# Nanobody variants against a DUF3846 protein

The target is a DUF3846 domain-containing protein from Actinomycetes.

Target sequence: MTTTTRLAVKVTPDGRTERLDLGADAYPVLSGAVEGLIEPVTLTADLEFYVNEDGWAQFGGAHRNPTAEAAQWAILGGANLIVGPAVFTGGLDEEGETLGLSEEHAQQIEQLAAAVRGAA

Starting nanobody, numbered sequentially rather than by an antibody scheme: QLQLQESGPGLVKPSETLSLTCTVSGGPVNHILMAWSWIRQPPGKGLEWIGHIYSNLRTNYNPSLKNRVTISVDTSKNQFSLKLSSVTAADTAVYYCARTVGLFLYLYSRGQGTLVTVSS

Computed backbone of the complex, before any changes:
């Protein structure tokens, strides 16, 4: 039994977080979590998040994800509006497969989400 | 629990450089998703954002101050710092360090503040 965890953190528009195990095949987990076909947003070589590629049609502007927007701001210095759930992962291996987050990155994503929720 | 503490001289002569350090405990200064900020409040006035720095060393500064401001991080000491050059009496204020989300100025964690007076 492989207990290898490929860690992801799902962040919903209201700032709630859930840790996910990407398992051996990340696609079903990612697609299920964003509720559709996935679109990546690259932040660093070791950090990305996935969203629903049709998110605007499916969720609309009322379901913005300010945590994902803040993550873009922090790394890239600019941000597109993000709607719907966002699933944070590590980078890609040499074959384009999604890697898991480090524990440090997962905790920092959770801290960001908590700050955006307004826990002062 | 994250704690921030400002330190530095409380009195600075006009034309000199104001130098403050913020010591961070309860978490690493190396946070890729949140900013380390300096904010000040002149006597009888509202809060004024000075600038912030991310762990990738990207900085943003208040345009009215930017040619006098340097913010830096020392990860080995878990600290970040402010230098404000060529000070005048207008720079007298209570100075705060904080961890913030992007450009949002109302703070998720900040120090108690330190008064810096610019006077002969």
């Amino acid at each position: 039994m492989t207990t290898t965890t490929r860690l992801a953190v799902k962040v919903t528009p209201d700032g709630r977080t859930e840790r996910l195990d990407l398992g051996a095949d990340a696609y079903p987990v990612l697609s299920g979590a964003v509720e559709g076909l996935i679109e990546p947003v690259t932040l660093t070589a070791d950090l990305e998040f996935y969203v629903n590629e049709d998110g605007w049609a499916q969720f609309g502007g009322a379901h913005r994800n300010p945590t994902a927007e803040a993550a873009q701001w922090a790394i890239l210095g600019g941000a597109n509006l993000i709607v719907g759930p966002a699933v944070f992962t590590g980078g890609l291996d040499e074959e384009g497969e999604t890697l898991g987050l480090s524990e440090e990155h997962a905790q920092q994503i959770e801290q960001l989400a908590a700050a955006v929720r307004g826990a002062a | 629990q994250l704690q921030l503490q400002e330190s530095g001289p409380g009195l600075v002569k006009p034309s000199e450089t104001l130098s403050l350090t913020c010591t961070v405990s309860g978490g690493p200064v190396n946070h890729i998703l949140m900013a380390w900020s300096w904010i000040r409040q002149p006597p009888g006035k509202g809060l004024e954002w000075i600038g912030h720095i991310y762990s990738n060393l990207r900085t943003n500064y208040n345009p009215s101050l930017k040619n006098r401001v340097t913010i830096s991080v020392d990860t080995s000491k878990n600290q970040f710092s402010l230098k404000l050059s060529s000070v005048t009496a207008a720079d007298t204020a209570v100075y705060y360090c904080a961890r913030t989300v992007g450009l949002f100025l109302y703070l998720y964690s900040r120090g108690q503040g330190t008064l810096v007076t610019v006077s002969s």

All complexes here are modeled, and all binding outcomes are predictions drawn from them, not measurements.

## The CDRs and the target helices

Design 1 makes two replacements in the starting binder, our first reference: Tyr54→Thr in CDR2 and Tyr108→Arg in CDR3. Predicted binding is greatly reduced. In the reference, Tyr54 rests against target Ala74, while Tyr108 lies on target Ala115 and hydrogen-bonds to its backbone. The variant cannot be placed reliably on the target. Losing aromatic cover over these small helical residues is a plausible cause, but the two effects cannot be separated.

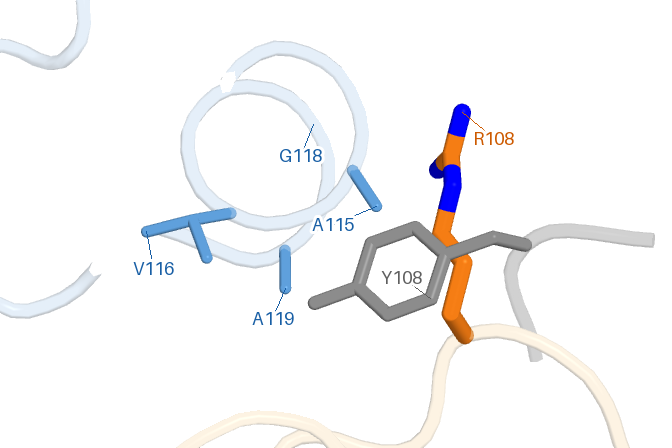
Binder Tyr108→Arg, with the old side chain in gray, the new one in orange, and target Ala115, Val116, Gly118 and Ala119 in blue. In every panel, a dashed line is a polar contact in that particular model; a bond that most other predictions lack is treated as absent in the text.

Design 2 carries Met34→Asp in CDR1, and predicted affinity decreases. The methionine touches target Leu112, whereas with aspartate the model finds no convincing binding arrangement. A short carboxylate is probably costly to strip of water beside a leucine, which offers no polar partner in return.

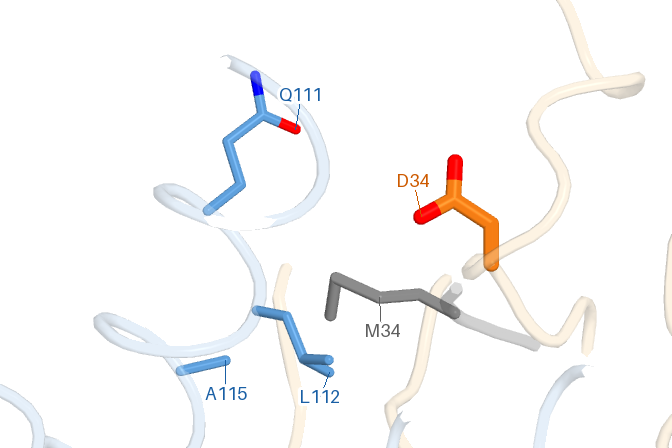
Binder Met34→Asp with target Gln111, Leu112 and Ala115.

## CDR3 and the surface around target Trp73

Design 3 combines Leu103→Tyr and Phe104→Ile in CDR3. Predicted binding is improved, and this becomes the reference. Binder residue 103 only grazes target Trp73 before and after, and residue 104 has no consistent partner in either model, so the contacts do not explain the gain.

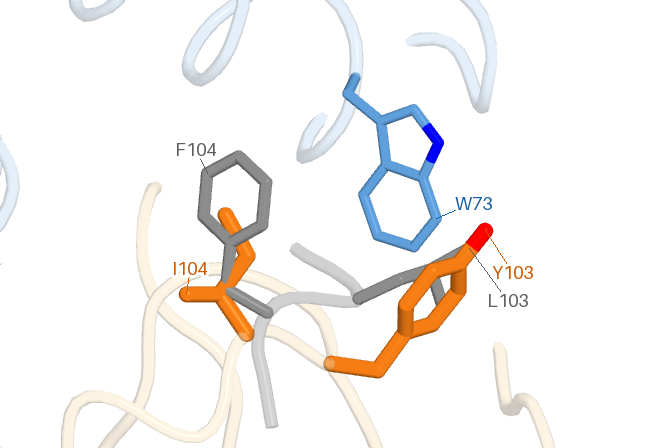
Binder Leu103→Tyr and Phe104→Ile with target Trp73.

Design 4 adds Asn60→Asp in CDR2 and Leu107→Ile in CDR3. The pair is predicted to be beneficial and is carried forward. Position 60 gives up a faint contact with target Trp73, and neither new side chain engages the target. Elsewhere, however, binder Tyr103 now hydrogen-bonds to target Glu69 and settles against Glu69 and Ala70. One or both replacements may act indirectly, by changing how CDR3 sits.

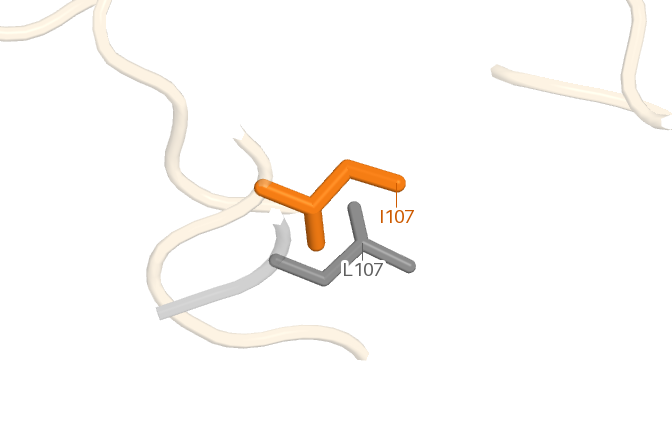
Binder Leu107→Ile, with no target residue near enough to draw.

Design 5 makes the replacement Tyr103→Asp. By the model it is less likely to bind, so tyrosine stays. The tyrosine hydrogen-bonds to target Glu69 and spreads across Glu69, Ala70, Trp73 and Ala79; aspartate holds none of these contacts. It is probably too small to cover the patch, and its charge is a poor match for the glutamate.

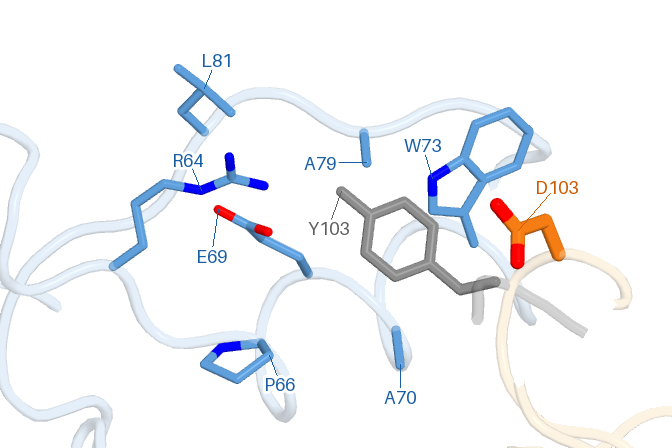
Binder Tyr103→Asp with target Arg64, Pro66, Glu69, Ala70, Trp73, Ala79 and Leu81.

Design 6 pairs His31→Thr in CDR1 with Arg58→His in CDR2. Predicted affinity decreases sharply. In the reference, His31 leans on target Gln108 and hydrogen-bonds to Gln111, while Arg58 hydrogen-bonds to the backbone of target Trp73 and Ala74. The variant has no dependable modeled placement. Arginine's long reach and donor groups suit backbone carbonyls, and the shorter replacements may fall short of their partners, although neither is tested alone.

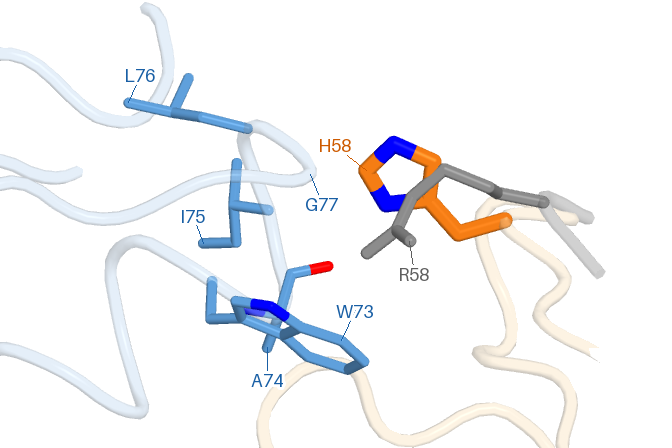
Binder Arg58→His with target Trp73, Ala74, Ile75, Leu76 and Gly77.

Design 7 introduces Gly102→Leu in CDR3, which is predicted to be helpful and enters the reference. Glycine brushes target Trp73, and leucine makes no lasting contact, so added packing on the target does not account for the result. Removing a flexible glycine may limit the shapes the loop can take.

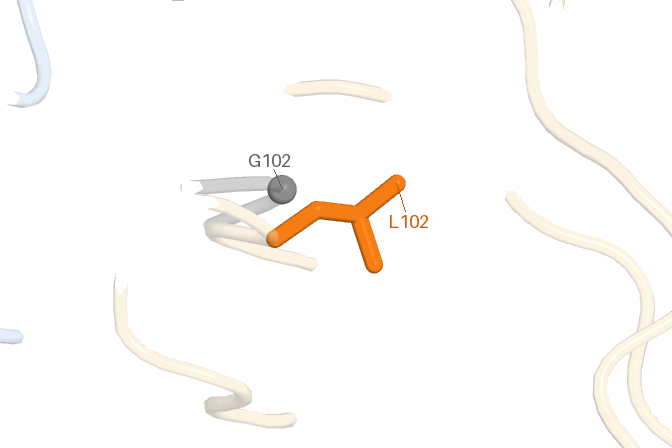
Binder Gly102→Leu, with no target residue within drawing distance.

Design 8 changes the same position again, Leu102→Pro. Predicted affinity increases, and proline is kept. Neither residue has a steady partner on the target. Glycine, leucine and proline restrict the backbone progressively more, so their order is consistent with a benefit from stiffening the loop beside binder Tyr103.

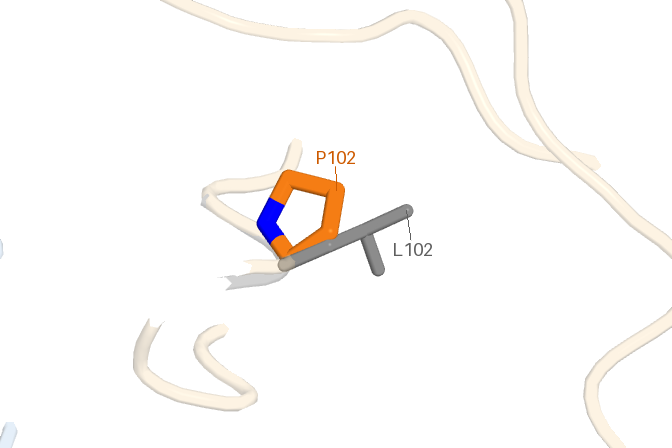
Binder Leu102→Pro, with no target residue close enough to show.

## Along the target's C-terminal helix

Design 9 carries Arg99→Lys in CDR3. Predicted binding is essentially unchanged, and the reference retains arginine. Lysine forms a hydrogen bond to target Gln111, which arginine only skims. A new hydrogen bond need not bring a net gain, perhaps because both groups must give up bonds to water.

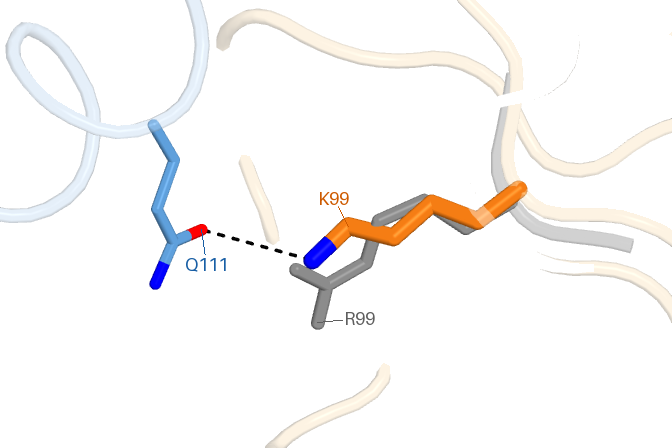
Binder Arg99→Lys with target Gln111.

Design 10 joins His31→Val with Ile104→Arg, a combination predicted to be strongly deleterious. In the reference, His31 meets target Gln108 and Gln111, and Ile104 by now nestles against target Ala115 and Val116. The model cannot dock the variant with confidence. Valine's side chain cannot supply the hydrogen bond to Gln111, and arginine brings charge to a nonpolar patch; either or both could be responsible.

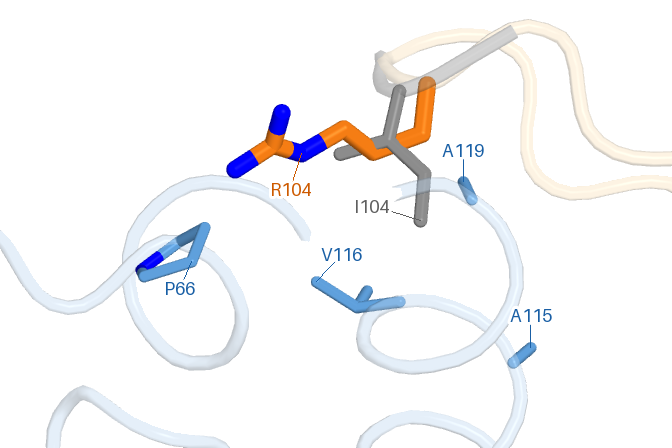
Binder Ile104→Arg with target Pro66, Ala115, Val116 and Ala119.

Design 11 makes Ile32→Leu in CDR1. The replacement is predicted to be neutral and is not retained. Both residues contact target His105 and hydrogen-bond through their own backbone to target Gln108. Leucine also reaches target Ile75, without evident benefit. The site appears to accept either aliphatic shape.

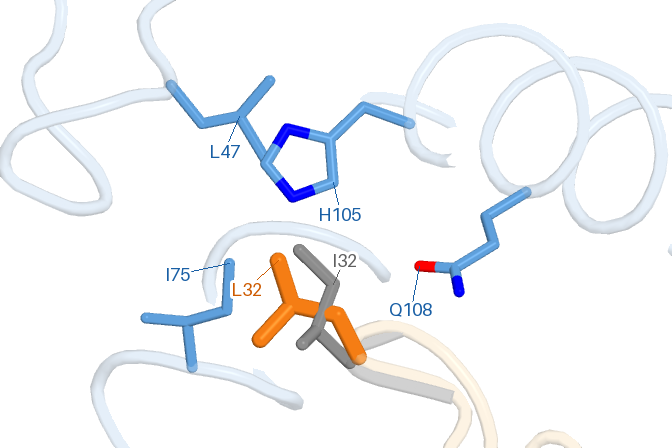
Binder Ile32→Leu with target Leu47, Ile75, His105 and Gln108.

Design 12 combines Ile32→Pro with Tyr106→Phe in CDR3, and the model rates it much less likely to bind. Proline touches target Gln108 but loses the backbone hydrogen bond to it, along with the His105 contact. This fits proline's lack of an amide hydrogen. Phenylalanine keeps the tyrosine's contacts with target Gly118 and Ala119 but not with Ala115, so both replacements may contribute.

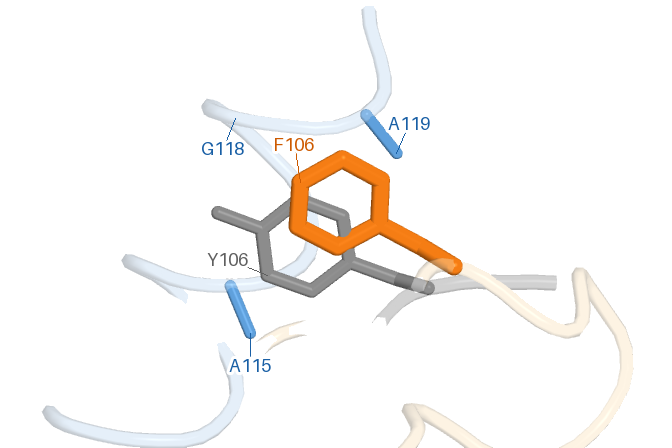
Binder Tyr106→Phe with target Ala115, Gly118 and Ala119.

## The binder's aromatic side chains

Design 13 contains Tyr103→Met and Tyr106→Leu. Predicted binding is reduced by a wide margin. Methionine still lies against target Glu69, Ala70 and Trp73, but the hydrogen bond to Glu69 and the contact with Ala79 disappear. Leucine retains target Ala115 and Ala119 and loses Gly118. Hydrophobicity alone seems insufficient at one or both sites; flat rings may better cover surfaces rich in alanine and glycine.

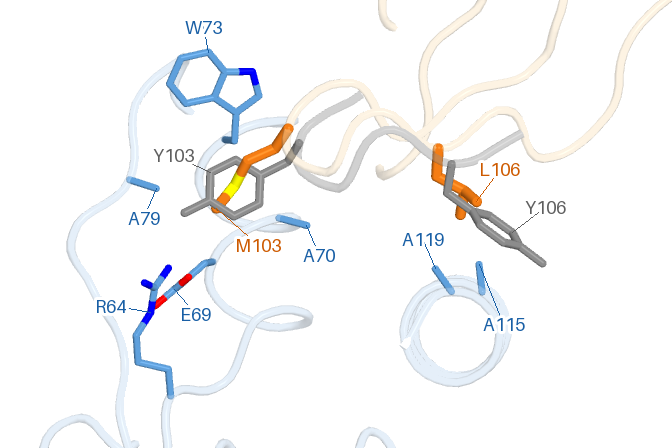
Binder Tyr103→Met and Tyr106→Leu with target Arg64, Glu69, Ala70, Trp73, Ala79, Ala115 and Ala119.

Design 14 brings together Ile32→Leu, Tyr54→Asn and Tyr108→Phe. The set is predicted to be harmful. Leu32 makes the same contacts as when it is tested alone, which points toward the other two replacements. Asn54 only grazes target Trp73 and Ala74, where tyrosine sits against Ala74, and Phe108 keeps target Ala115 but loses Gln111. A new contact between binder Pro102 and target Trp73 apparently does not compensate.

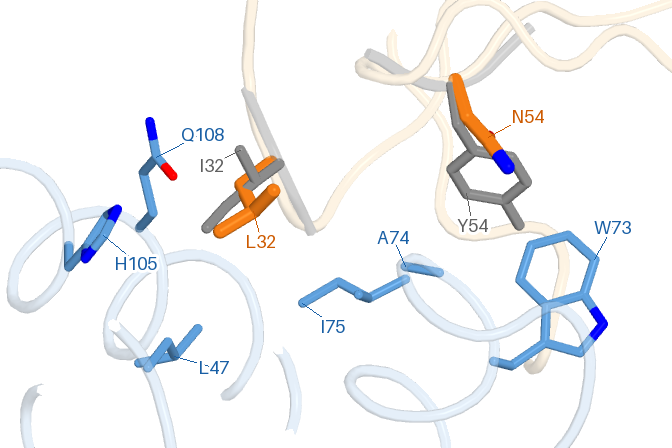
Binder Ile32→Leu and Tyr54→Asn with target Leu47, Trp73, Ala74, Ile75, His105 and Gln108.

## The rim of the interface

Design 15 carries Pro28→Ser in CDR1 and Leu105→Asp in CDR3. It is more likely to bind, by the model, and becomes the reference. Neither position holds a contact with the target before or after, which leaves the gain unexplained.

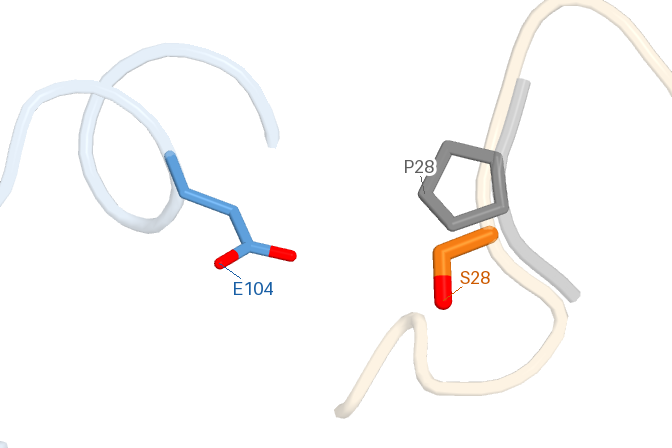
Binder Pro28→Ser with target Glu104.

Design 16 makes one replacement in each CDR: Asn30→Thr, Asn56→Ser and Tyr108→Glu. Predicted affinity increases, and all three are carried forward. Thr30 lightly touches target Gln108, as asparagine does, and also Glu104. Ser56 loses a hydrogen bond to the backbone of target Ile75. Glu108 merely brushes target Ala115, where tyrosine covers Gln111 and Ala115, and binder Ile104 also lets go of Ala115. These mostly lost contacts do not explain the improvement, but they show that binder position 108 can do without a ring in this setting.

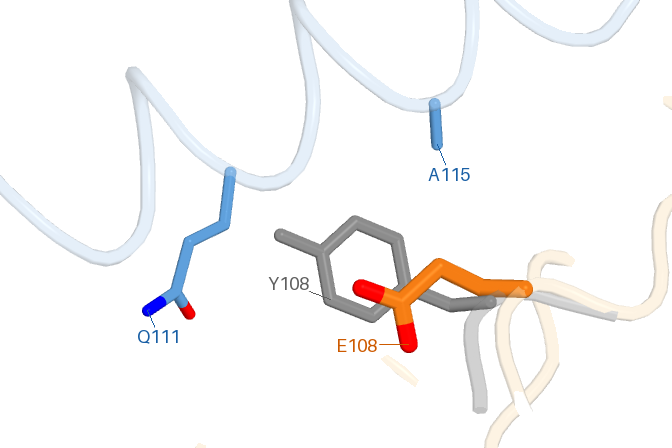
Binder Tyr108→Glu with target Gln111 and Ala115.

## The target helix from Glu69 to Ala74

Design 17 pairs Arg58→Thr with Tyr103→Asp. Predicted binding is severely reduced, and the reference stands. Threonine loses the hydrogen bonding to the backbone of target Trp73 and Ala74. Asp103 touches and hydrogen-bonds to Trp73, but its negative charge lies close to target Glu69, where repulsion is likely. Farther away, binder Ile32 loses its backbone bond to target Gln108, and binder Ile104 leaves target Val116. Binder Met34, Val101 and Pro102 gain contacts with target Leu112, Ala115 and Ala70, respectively, suggesting a shifted fit that does not repay the losses.

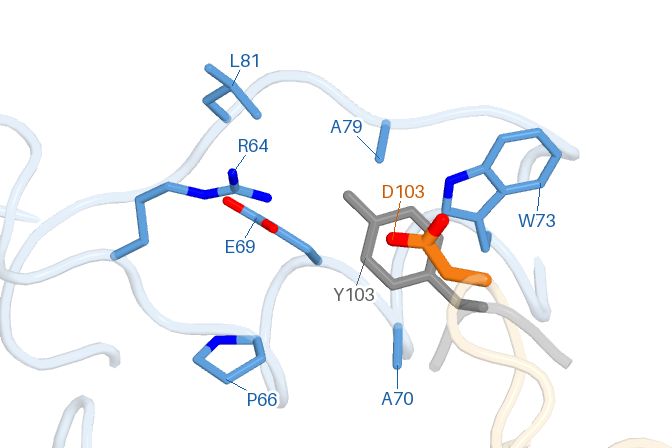
Binder Tyr103→Asp with target Arg64, Pro66, Glu69, Ala70, Trp73, Ala79 and Leu81.

## The whole interface

Design 16 ranks highest, with a confidently modeled interface and predicted binding far better than that of the start. It carries Pro28→Ser, Asn30→Thr, Asn56→Ser, Asn60→Asp, Gly102→Pro, Leu103→Tyr, Phe104→Ile, Leu105→Asp, Leu107→Ile and Tyr108→Glu.

Its sequence: QLQLQESGPGLVKPSETLSLTCTVSGGSVTHILMAWSWIRQPPGKGLEWIGHIYSSLRTDYNPSLKNRVTISVDTSKNQFSLKLSSVTAADTAVYYCARTVPYIDYIESRGQGTLVTVSS

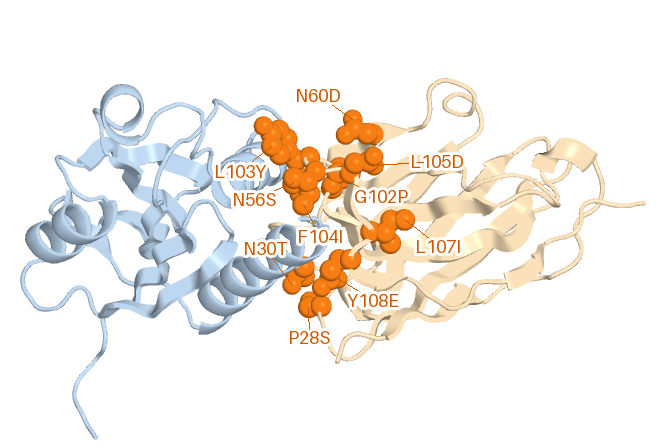
The whole complex of design 16, with the target in pale blue, the binder in pale orange, and side chains that differ from the start as orange spheres.

The predictions favor a binder that covers two helical stretches of the target with nonpolar and aromatic side chains, supported by well-placed hydrogen bonds. On the first stretch, they favor tyrosine at binder position 103, with its ring against target Ala70, Trp73 and Ala79 and a hydrogen bond to Glu69. Beside it, binder Arg58 offers a long donor to the target backbone, and Tyr54 covers target Ala74.

On the C-terminal helix, the favored binder has His31 as a polar partner for target Gln111, and isoleucine or leucine at 32 with its backbone bonded to target Gln108. Nonpolar Leu33 bridges both helices, Val101 and Ile104 meet target Leu112 and Val116, and Tyr106 lies over target Ala115, Gly118 and Ala119. The preferences at binder positions 31, 54, 58, 104 and 106 rest on combined replacements, and those at 33 and 101 on modeled contacts alone. Away from the main contacts, the predictions favor proline at 102 and accept polar or acidic residues at 28, 30, 56, 60, 105 and 108.

They disfavor aspartate at binder positions 34 and 103. With less certainty about the individual causes, they also argue against proline at 32, arginine at 104, shorter side chains at 31 and 58, and removing the tyrosine rings at 54, 103 and 106.